The starting design was a nanobody (VHH) of 114 residues, modelled with its three binding loops, CDR1, CDR2 and CDR3, against helices and neighbouring loops of an archaeal MoaD family protein. Every verdict on binding comes from a predicted interface, so structures and outcomes alike were computed rather than measured.

Target sequence: MVRVKLFANFREIAGTRELEIDAESVEELLKKLEESYPEFSRLYEYAIVMVNGRSVDDFSVRLEKNDVVALLPPVSGG

Starting design: QVQLVESGGGLVQAGGSLRLSCAASGSTFFFFYRGWYRQAPGKQRELVAAIRGFGPADYADSVKGRFTLSRDNAKNTVYLQMNSLKPEDTAVYYCNVRRLSSYWGQGTQVTVSS

The predicted pose of the binder on its target:
Amino acid sequence: MVRVKLFANFREIAGTRELEIDAESVEELLKKLEESYPEFSRLYEYAIVMVNGRSVDDFSVRLEKNDVVALLPPVSGG
Amino acid sequence: QVQLVESGGGLVQAGGSLRLSCAASGSTFFFFYRGWYRQAPGKQRELVAAIRGFGPADYADSVKGRFTLSRDNAKNTVYLQMNSLKPEDTAVYYCNVRRLSSYWGQGTQVTVSS
């Protein structure tokens, strides 16, 4: 299981700040989340995705058991 | 720097087909918005088709049932299959992708002769 931390609008839509999901990649994880929470699709274009505290842009990156994925809103201000 | 390479345009007779491709290079971004726009001479640029997130494609009414938008995430490429082409589809077609920023292709000419 991968741990998912949800911030700001992600948290508001899901009604929780944390959940667990079975996924082998960031792409698969995001797809499964969108299946559960369709409104996530409009947030993904500008969201920061972090894996174990590091920002990632390549979503084919593999996930391991107990990895932590965080979904954050775009940075406001500079 | 993200660069978009568009291909597949050209001259085709009415009723024919073309497949446009848009490949992103210089980035490993996953583009959650992938769309095609077109602009005919003297007209405004208009949306043709787009995919947002992992959802289904949305299409302009004038192309529904004739055009199909698809993607290949491994190649970071989006495709527009254009069937049953009409002279009114003649335009420059522009690829647009979005992840943190918005990126545009240079445009590819599609000309449909009667």
């Amino acid at each position: 299981m991968v741990r998912v931390k949800l911030f700001a609008n992600f948290r508001e839509i899901a009604g929780t700040r944390e959940l667990e999901i079975d996924a082998e990649s960031v792409e698969e994880l995001l797809k499964k989340l969108e299946e559960s929470y369709p409104e996530f699709s409009r947030l993904y274009e500008y969201a920061i995705v972090m894996v174990n505290g590091r920002s990632v842009d390549d979503f084919s990156v593999r996930l391991e058991k107990n990895d932590v994925v965080a979904l954050l809103p775009p940075v406001s201000g500079g | 720097q993200v660069q978009l390479v568009e291909s597949g345009g050209g001259l085709v007779q009415a009723g024919g087909s073309l497949r446009l491709s848009c490949a992103a290079s210089g980035s490993t971004f996953f583009f959650f918005y992938r769309g095609w726009y077109r602009q005919a001479p003297g007209k405004q640029r208009e949306l043709v088709a787009a995919i947002r997130g992992f959802g289904p494609a949305d299409y302009a009414d004038s192309v529904k049932g004739r055009f199909t938008l698809s993607r290949d995430n491994a190649k970071n490429t989006v495709y527009l299959q254009m069937n049953s082409l009409k002279p009114e589809d003649t335009a420059v077609y522009y690829c647009n992708v979005r992840r943190l920023s918005s990126y545009w292709g240079q445009g590819t000419q599609v000309t449909v002769s009667s």

Residues are numbered sequentially along each chain, without an antibody numbering scheme. In CDR1, Thr28, Phe29, Phe30 and Phe32 lay along the target's Asp57 to Phe59 loop and adjacent helices, while Tyr33 rested on target Glu45. In CDR2, Arg52 formed a salt bridge with that glutamate, and Phe54 and Gly55 met the helix bearing target Glu34. In CDR3, Arg99 and Leu100 hydrogen-bonded to the target backbone around Glu45, and framework Asn73 bonded to target Glu27.

Each variant was made from the working design, the best so far, and compared with it. Edited residues always belong to the binder.

## Variant 1: positions 32 and 53

Given Phe32 to Asn and Gly53 to Phe, the binder was predicted to bind much worse. Phe32 had packed against target Leu30, Tyr44, Glu45 and Phe59, while Gly53 grazed target Glu34 and Ser41. The variant had no reliable pose. A small amide may suit that largely hydrophobic patch poorly, or the new ring may have lacked room.

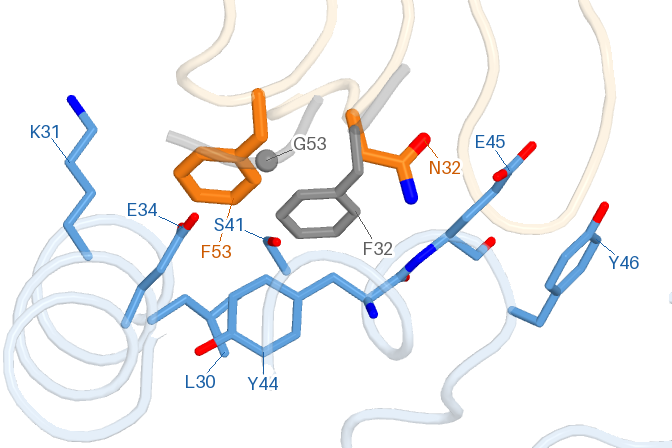
Phe32 to Asn and Gly53 to Phe near target Leu30, Glu34 and Tyr44, with old side chains gray, new ones orange and target residues blue. Here and below, any dashes link polar atoms that lie close in one sampled model; some don't hold up in repeat predictions, and the text doesn't count them.

## Variant 2: positions 52 and 54

Introducing Arg52 to Tyr and Phe54 to Leu brought a steep decline in predicted binding. No dependable complex emerged. The edits removed both the charge paired with target Glu45 and a ring lying against target Glu27, Leu30, Lys31, Glu34 and Tyr44, so neither could be blamed alone.

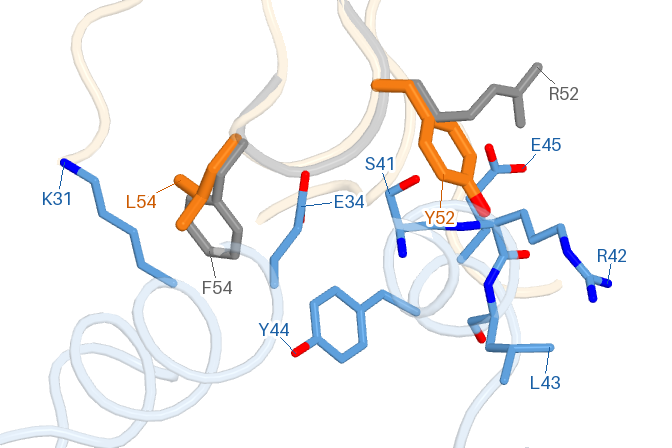
Arg52 to Tyr and Phe54 to Leu, laid onto the earlier pose, near target Glu34, Tyr44 and Glu45.

## Variant 3: position 99

In simulations, the Arg99 to Leu variant was predicted to bind far less favorably than the working design. Arginine had hydrogen-bonded to the backbone of target Tyr44, Glu45 and Ala47. A leucine side chain cannot donate such bonds, which may explain why the variant could not be placed with confidence.

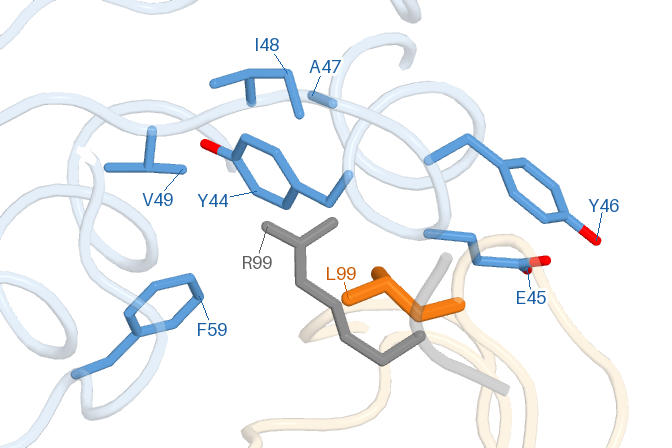
Arg99 to Leu, laid onto the earlier pose, near target Tyr44, Glu45 and Ala47.

## Variant 4: positions 33 and 100

With Tyr33 to Arg and Leu100 to Val, the design was a much worse predicted binder. Its pose was uncertain. Tyr33 had rested on target Glu45, and Leu100 had shared a backbone hydrogen bond with that residue while packing against target Tyr46. Losing the ring or shortening the leucine could have loosened this region.

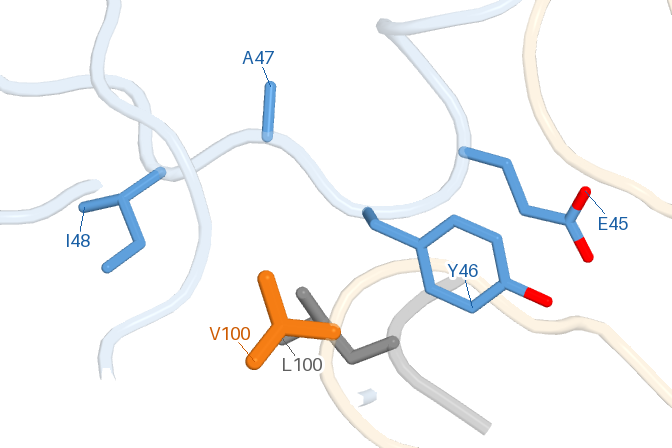
Leu100 to Val beside target Glu45 and Tyr46.

## Variant 5: position 33

Per the model, Tyr33 to Lys lowered predicted affinity sharply. A positive charge might seem a natural partner for target Glu45, but no credible pose resulted. The flat ring probably offered packing that a flexible lysine could not replace.

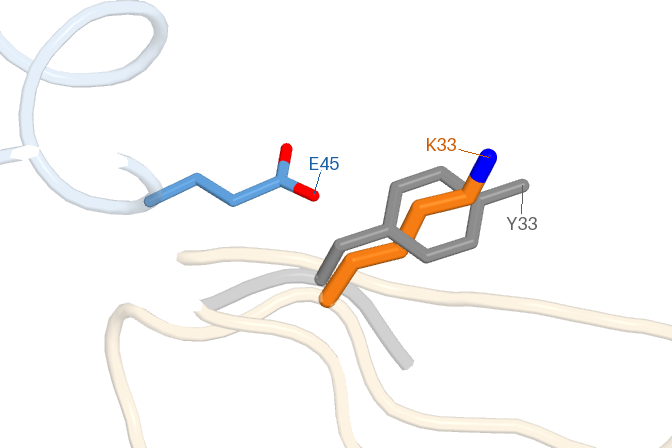
Tyr33 to Lys beside target Glu45.

## Variant 6: positions 29 and 55

If given Phe29 to Glu and Gly55 to Ser, the binder was expected to bind worse. Phe29 had lain against target Asp57, and the Gly55 backbone had bonded to target Glu34. The new pose was unreliable. Repulsion between Glu29 and the aspartate is a plausible cause, though the edits were not separated.

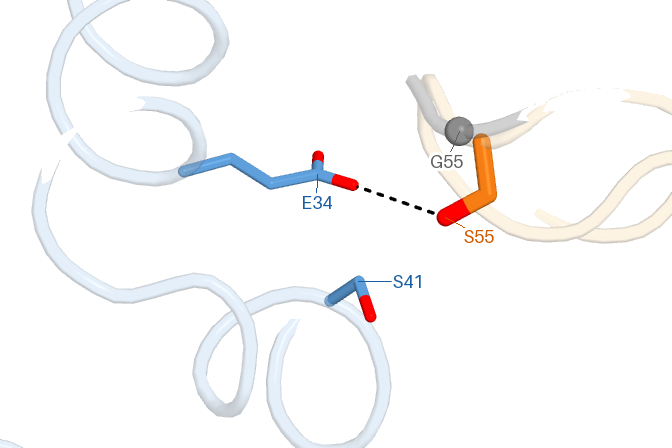
Gly55 to Ser near target Glu34 and Ser41.

## Variant 7: positions 28, 29 and 32

Introducing Thr28 to Asn, Phe29 to Gln and Phe32 to Met improved predicted binding. Asn28 still met target Asp58, while Gln29 only brushed target Asp57. Met32 gave up target Leu30 but kept Tyr44, Glu45 and Phe59, as suits a flexible hydrophobic chain. Binder Phe30 also gained a backbone hydrogen bond with target Asp57.

The loop may have settled better against the target, although no single edit could be credited. All three were carried forward.

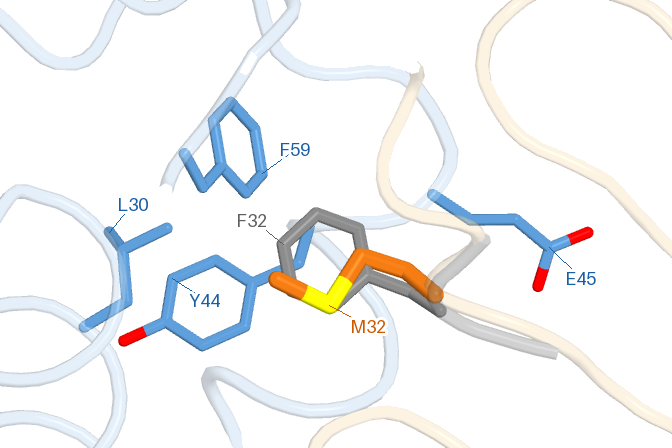
Phe32 to Met among target Leu30, Tyr44, Glu45 and Phe59.

## Variant 8: position 52

The Arg52 to Tyr variant was predicted to bind more favorably than the working design. Before the edit, Arg52 no longer bridged to target Glu45 and only skimmed target Glu34, Ser41 and Arg42. Tyrosine packed against Ser41 and Arg42, and binder Asp58 gained a salt bridge with Arg42, although Asn28 lost its contact with the target's own Asp58.

A neutral ring probably suited the target arginine better than another positive charge. The edit was kept. Its different fate in variant 2 may reflect the accompanying loss of Phe54 or the earlier CDR1.

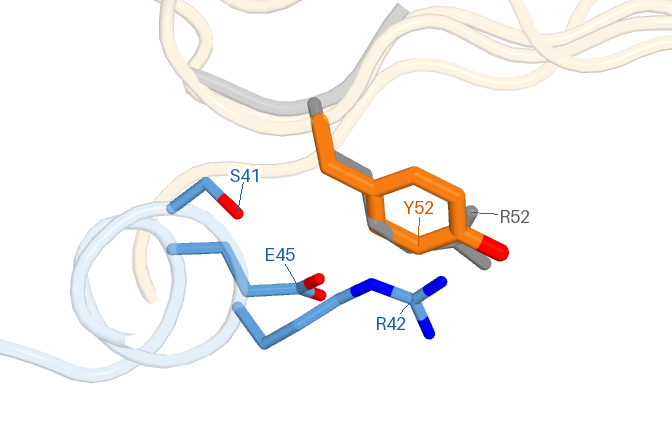
Arg52 to Tyr near target Ser41, Arg42 and Glu45.

## Variant 9: positions 30 and 100

The variant with Phe30 to Arg and Leu100 to Arg was a far worse predicted binder. Arg30 formed a salt bridge with target Glu27 and still touched target Phe59, but lost the ring's packing on target Asp58 and Ser60. Arg100 kept leucine's contacts and added a hydrogen bond to target Ser55 and a salt bridge with target Asp57. The new polar contacts perhaps failed to repay the loss of aromatic packing.

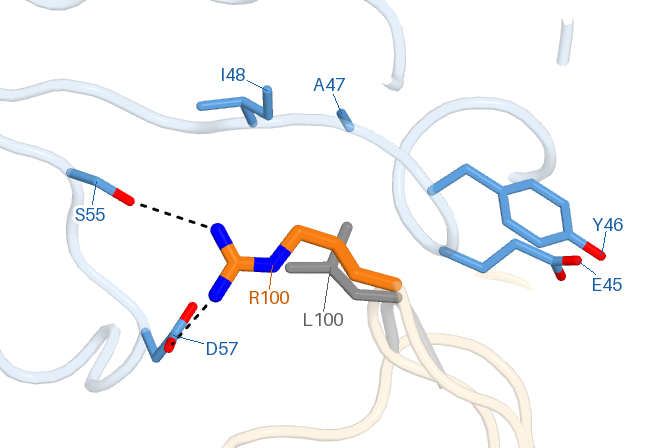
Leu100 to Arg near target Tyr46, Ser55 and Asp57.

## Variant 10: positions 54 and 98

According to the model, Phe54 to Leu with Arg98 to Ser greatly reduced the expected affinity. No trustworthy pose remained. In the working design, Arg98 packed against target Glu45 and formed a salt bridge with it. Serine lacks the reach and charge for this, and leucine offers the target helices less surface than phenylalanine, so either edit could have been responsible.

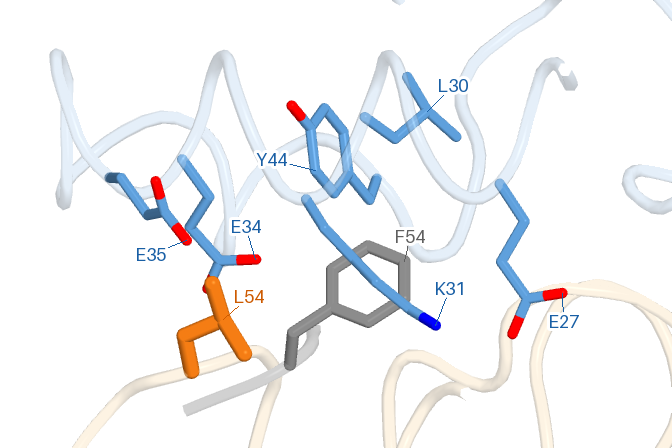
Phe54 to Leu near target Leu30, Lys31, Glu34 and Tyr44.

## Variant 11: position 54

Given Phe54 to Met alone, the binder was predicted to bind much worse. Its placement became uncertain even though methionine is hydrophobic. The site formed by target Leu30, Tyr44 and the aliphatic stems of Glu27, Lys31 and Glu34 thus seemed to favor the particular shape of phenylalanine.

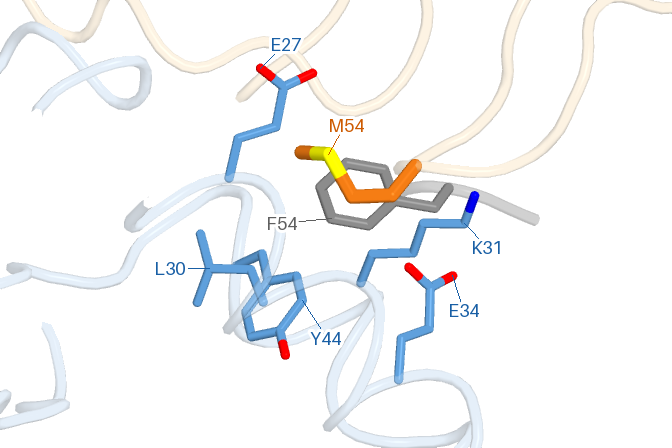
Phe54 to Met among target Glu27, Leu30, Lys31, Glu34 and Tyr44.

## Variant 12: positions 53, 54 and 100

Introducing Gly53 to Leu, Phe54 to Tyr and Leu100 to Phe caused a large fall in computed binding. The model found no convincing complex. Each edit added bulk: at position 53 near target Ser41, at 54 against the helices, and at 100 beside target Tyr46. Crowding was possible but could not be traced to one position.

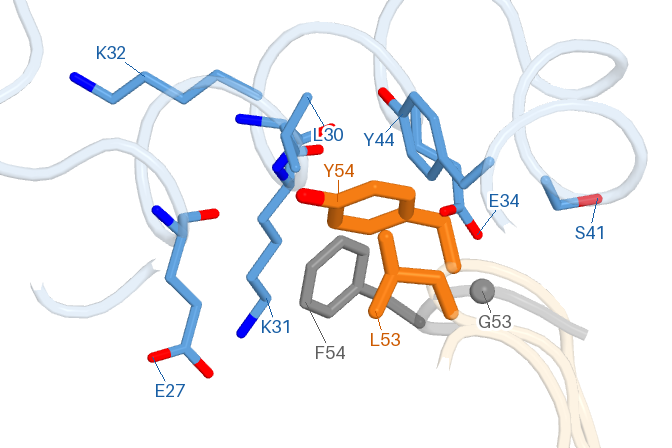
Gly53 to Leu and Phe54 to Tyr, laid onto the earlier pose, near target Glu34, Ser41 and Tyr44.

## Variant 13: positions 30, 52 and 98

In simulations, the variant with Phe30 to Ile, Tyr52 to Ile and Arg98 to Gln was predicted to bind far less favorably. It had no settled pose. The rings against target Phe59 and Arg42 were removed along with the charge facing target Glu45, and any of these losses might have mattered.

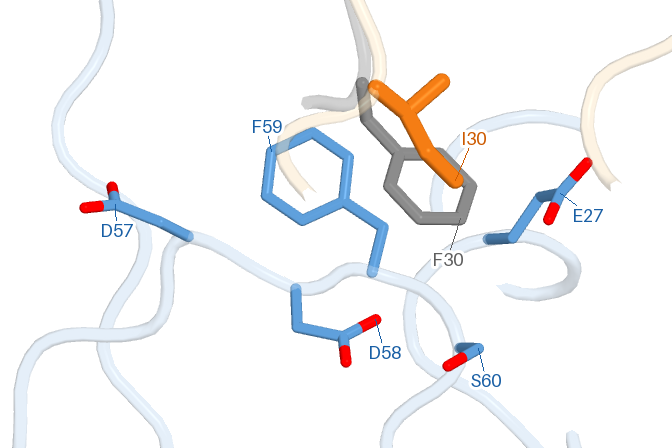
Phe30 to Ile near target Glu27, Asp58, Phe59 and Ser60.

## Variant 14: positions 52, 54 and 99

With Tyr52 to Lys, Phe54 to Trp and Arg99 to Glu, the design was a much poorer predicted binder. Its pose was doubtful. Arg99 had by now been packing on target Glu45 and Phe59, bonding to the Ala47 backbone and bridging to Asp57. Glutamate there could have been repelled, as could Lys52 near target Arg42, and tryptophan may have been too large.

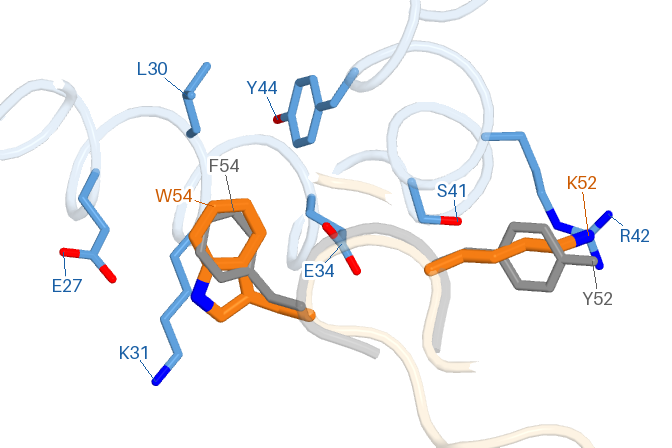
Tyr52 to Lys and Phe54 to Trp, laid onto the earlier pose, near target Glu34, Arg42 and Tyr44.

## Variant 15: position 33

Per the model, Tyr33 to His lowered computed affinity substantially. The smaller ring scarcely reached target Glu45, although Asn28 gained contact with target Asp58 and Leu100 with target Ile48. Together with the lysine result, this suggested that tyrosine's broad ring mattered, though the contacts hardly explain so large a drop.

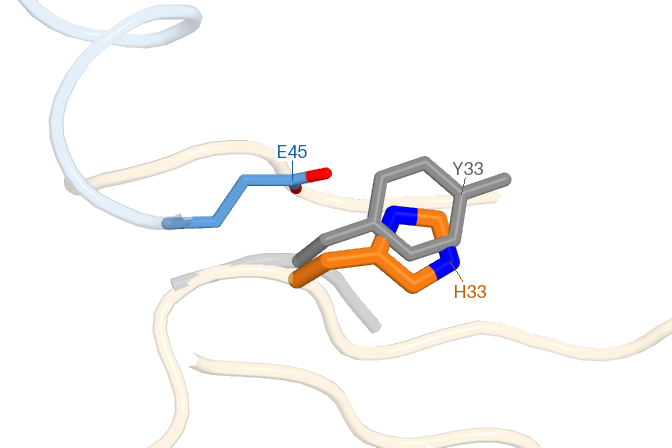
Tyr33 to His beside target Glu45.

## Variant 16: positions 55 and 58

If given Gly55 to Ser and Asp58 to Glu, the binder was expected to bind better. Ser55 kept the backbone hydrogen bond to target Glu34 and added another through its hydroxyl. Glu58 preserved the salt bridge with target Arg42, using a longer side chain. Either could have helped, and both were carried forward. The result also made Glu29 the likelier liability in variant 6.

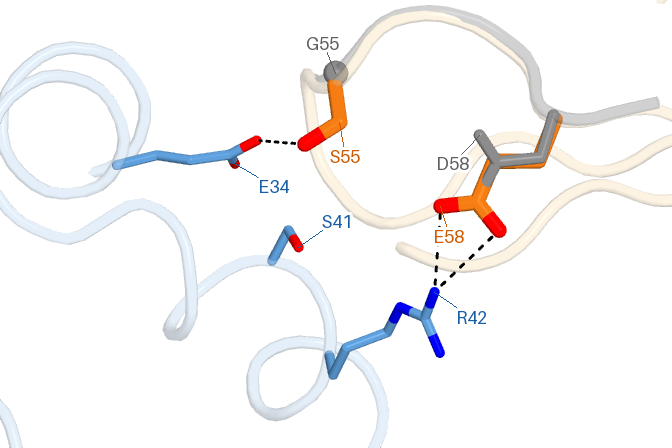
Gly55 to Ser and Asp58 to Glu near target Glu34, Ser41 and Arg42.

## Variant 17: positions 53 and 98

Introducing Gly53 to Arg and Arg98 to Gln produced a severe decline in predicted binding. No reliable pose was found. Arginine may not have fitted where glycine skirted target Glu34, Ser41 and Tyr44, and neutral glutamine could not maintain the salt bridge with target Glu45.

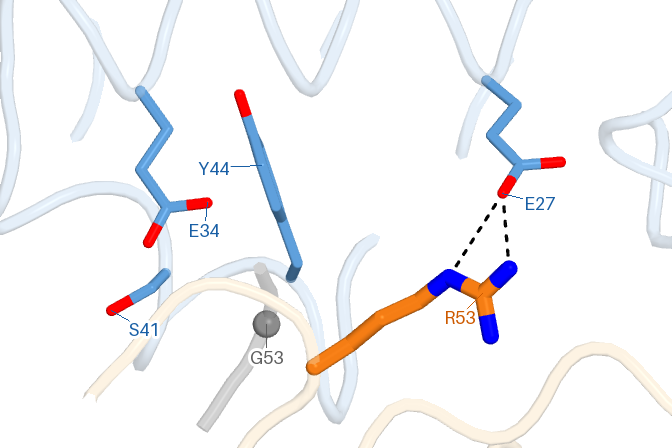
Gly53 to Arg near target Glu34, Ser41 and Tyr44.

## Variant 18: positions 99 and 100

The variant with Arg99 to Leu and Leu100 to Arg was predicted to bind more favorably than the working design. Leu99 packed against target Glu45, Asp57 and Phe59. Arg100 kept the backbone bond to target Glu45 and the packing on Tyr46, and took over Arg99's bond to the Ala47 backbone and salt bridge with Asp57. In CDR1, Phe30 traded packing on target Asp58 and Ser60 for a backbone bond with Asp57, and Asn28 again met target Asp58.

Leu99 had fared badly in variant 3, probably because no neighbouring arginine inherited the polar bonds. Arg100's showing in variant 9 may have reflected the loss of Phe30 or the adjacent Arg99. The pair was kept.

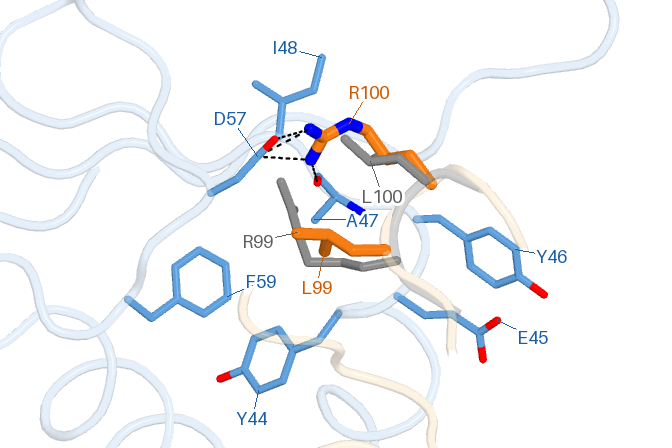
Arg99 to Leu and Leu100 to Arg near target Glu45, Ala47, Asp57 and Phe59.

## Variant 19: positions 54 and 98

With Phe54 to Gln and Arg98 to Ile, the design was a far worse predicted binder. It could not be positioned confidently. A polar amide replaced the ring against target Leu30 and Tyr44, and a hydrocarbon replaced the charge facing target Glu45. Both were plausible mismatches.

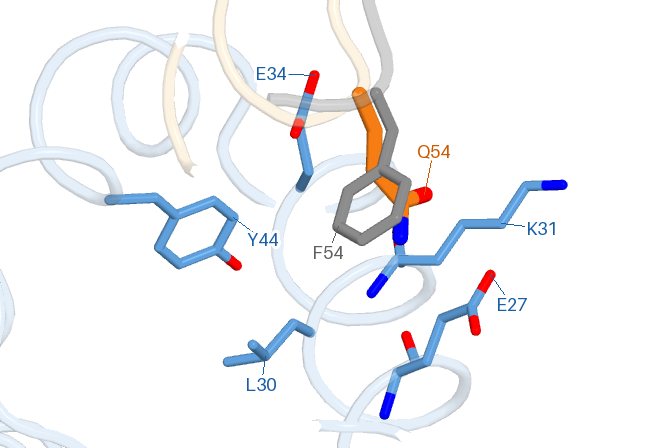
Phe54 to Gln, laid onto the earlier pose, near target Leu30, Glu34 and Tyr44.

## What the predictions favor

Variant 18 was the best design overall, with a confidently modelled interface and far better predicted binding than the start. It carried Asn28, Gln29, Met32, Tyr52, Ser55, Glu58, Leu99 and Arg100.

Final design: QVQLVESGGGLVQAGGSLRLSCAASGSNQFFMYRGWYRQAPGKQRELVAAIYGFSPAEYADSVKGRFTLSRDNAKNTVYLQMNSLKPEDTAVYYCNVRLRSSYWGQGTQVTVSS

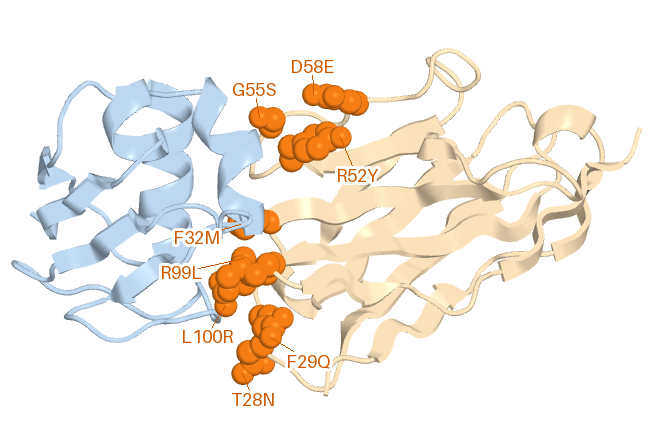
The final complex, with the target pale blue, the binder pale orange and side chains that differ from the start as orange spheres.

Against this target, the predictions favor hydrophobic packing bordered by well-placed polar bonds. Binder Phe54 covered the helical surface around target Leu30 and Tyr44, while Phe30, Met32 and Leu99 gathered around target Phe59. Target Glu45 was best served by Tyr33's ring, Arg98's charge and the backbone of residue 100. At the edges, the predictions favor tyrosine at 52 and an acid at 58 for target Arg42, serine at 55 for target Glu34, and a CDR3 arginine reaching target Asp57 and the Ala47 backbone.

They argue against replacing Phe54 or Tyr33, or removing Arg99 without an arginine at 100. Bulk at 53, acids at 29 or 99, asparagine at 32 and the loss of Phe30 or Arg98 also look best avoided, though these were tested only alongside other edits.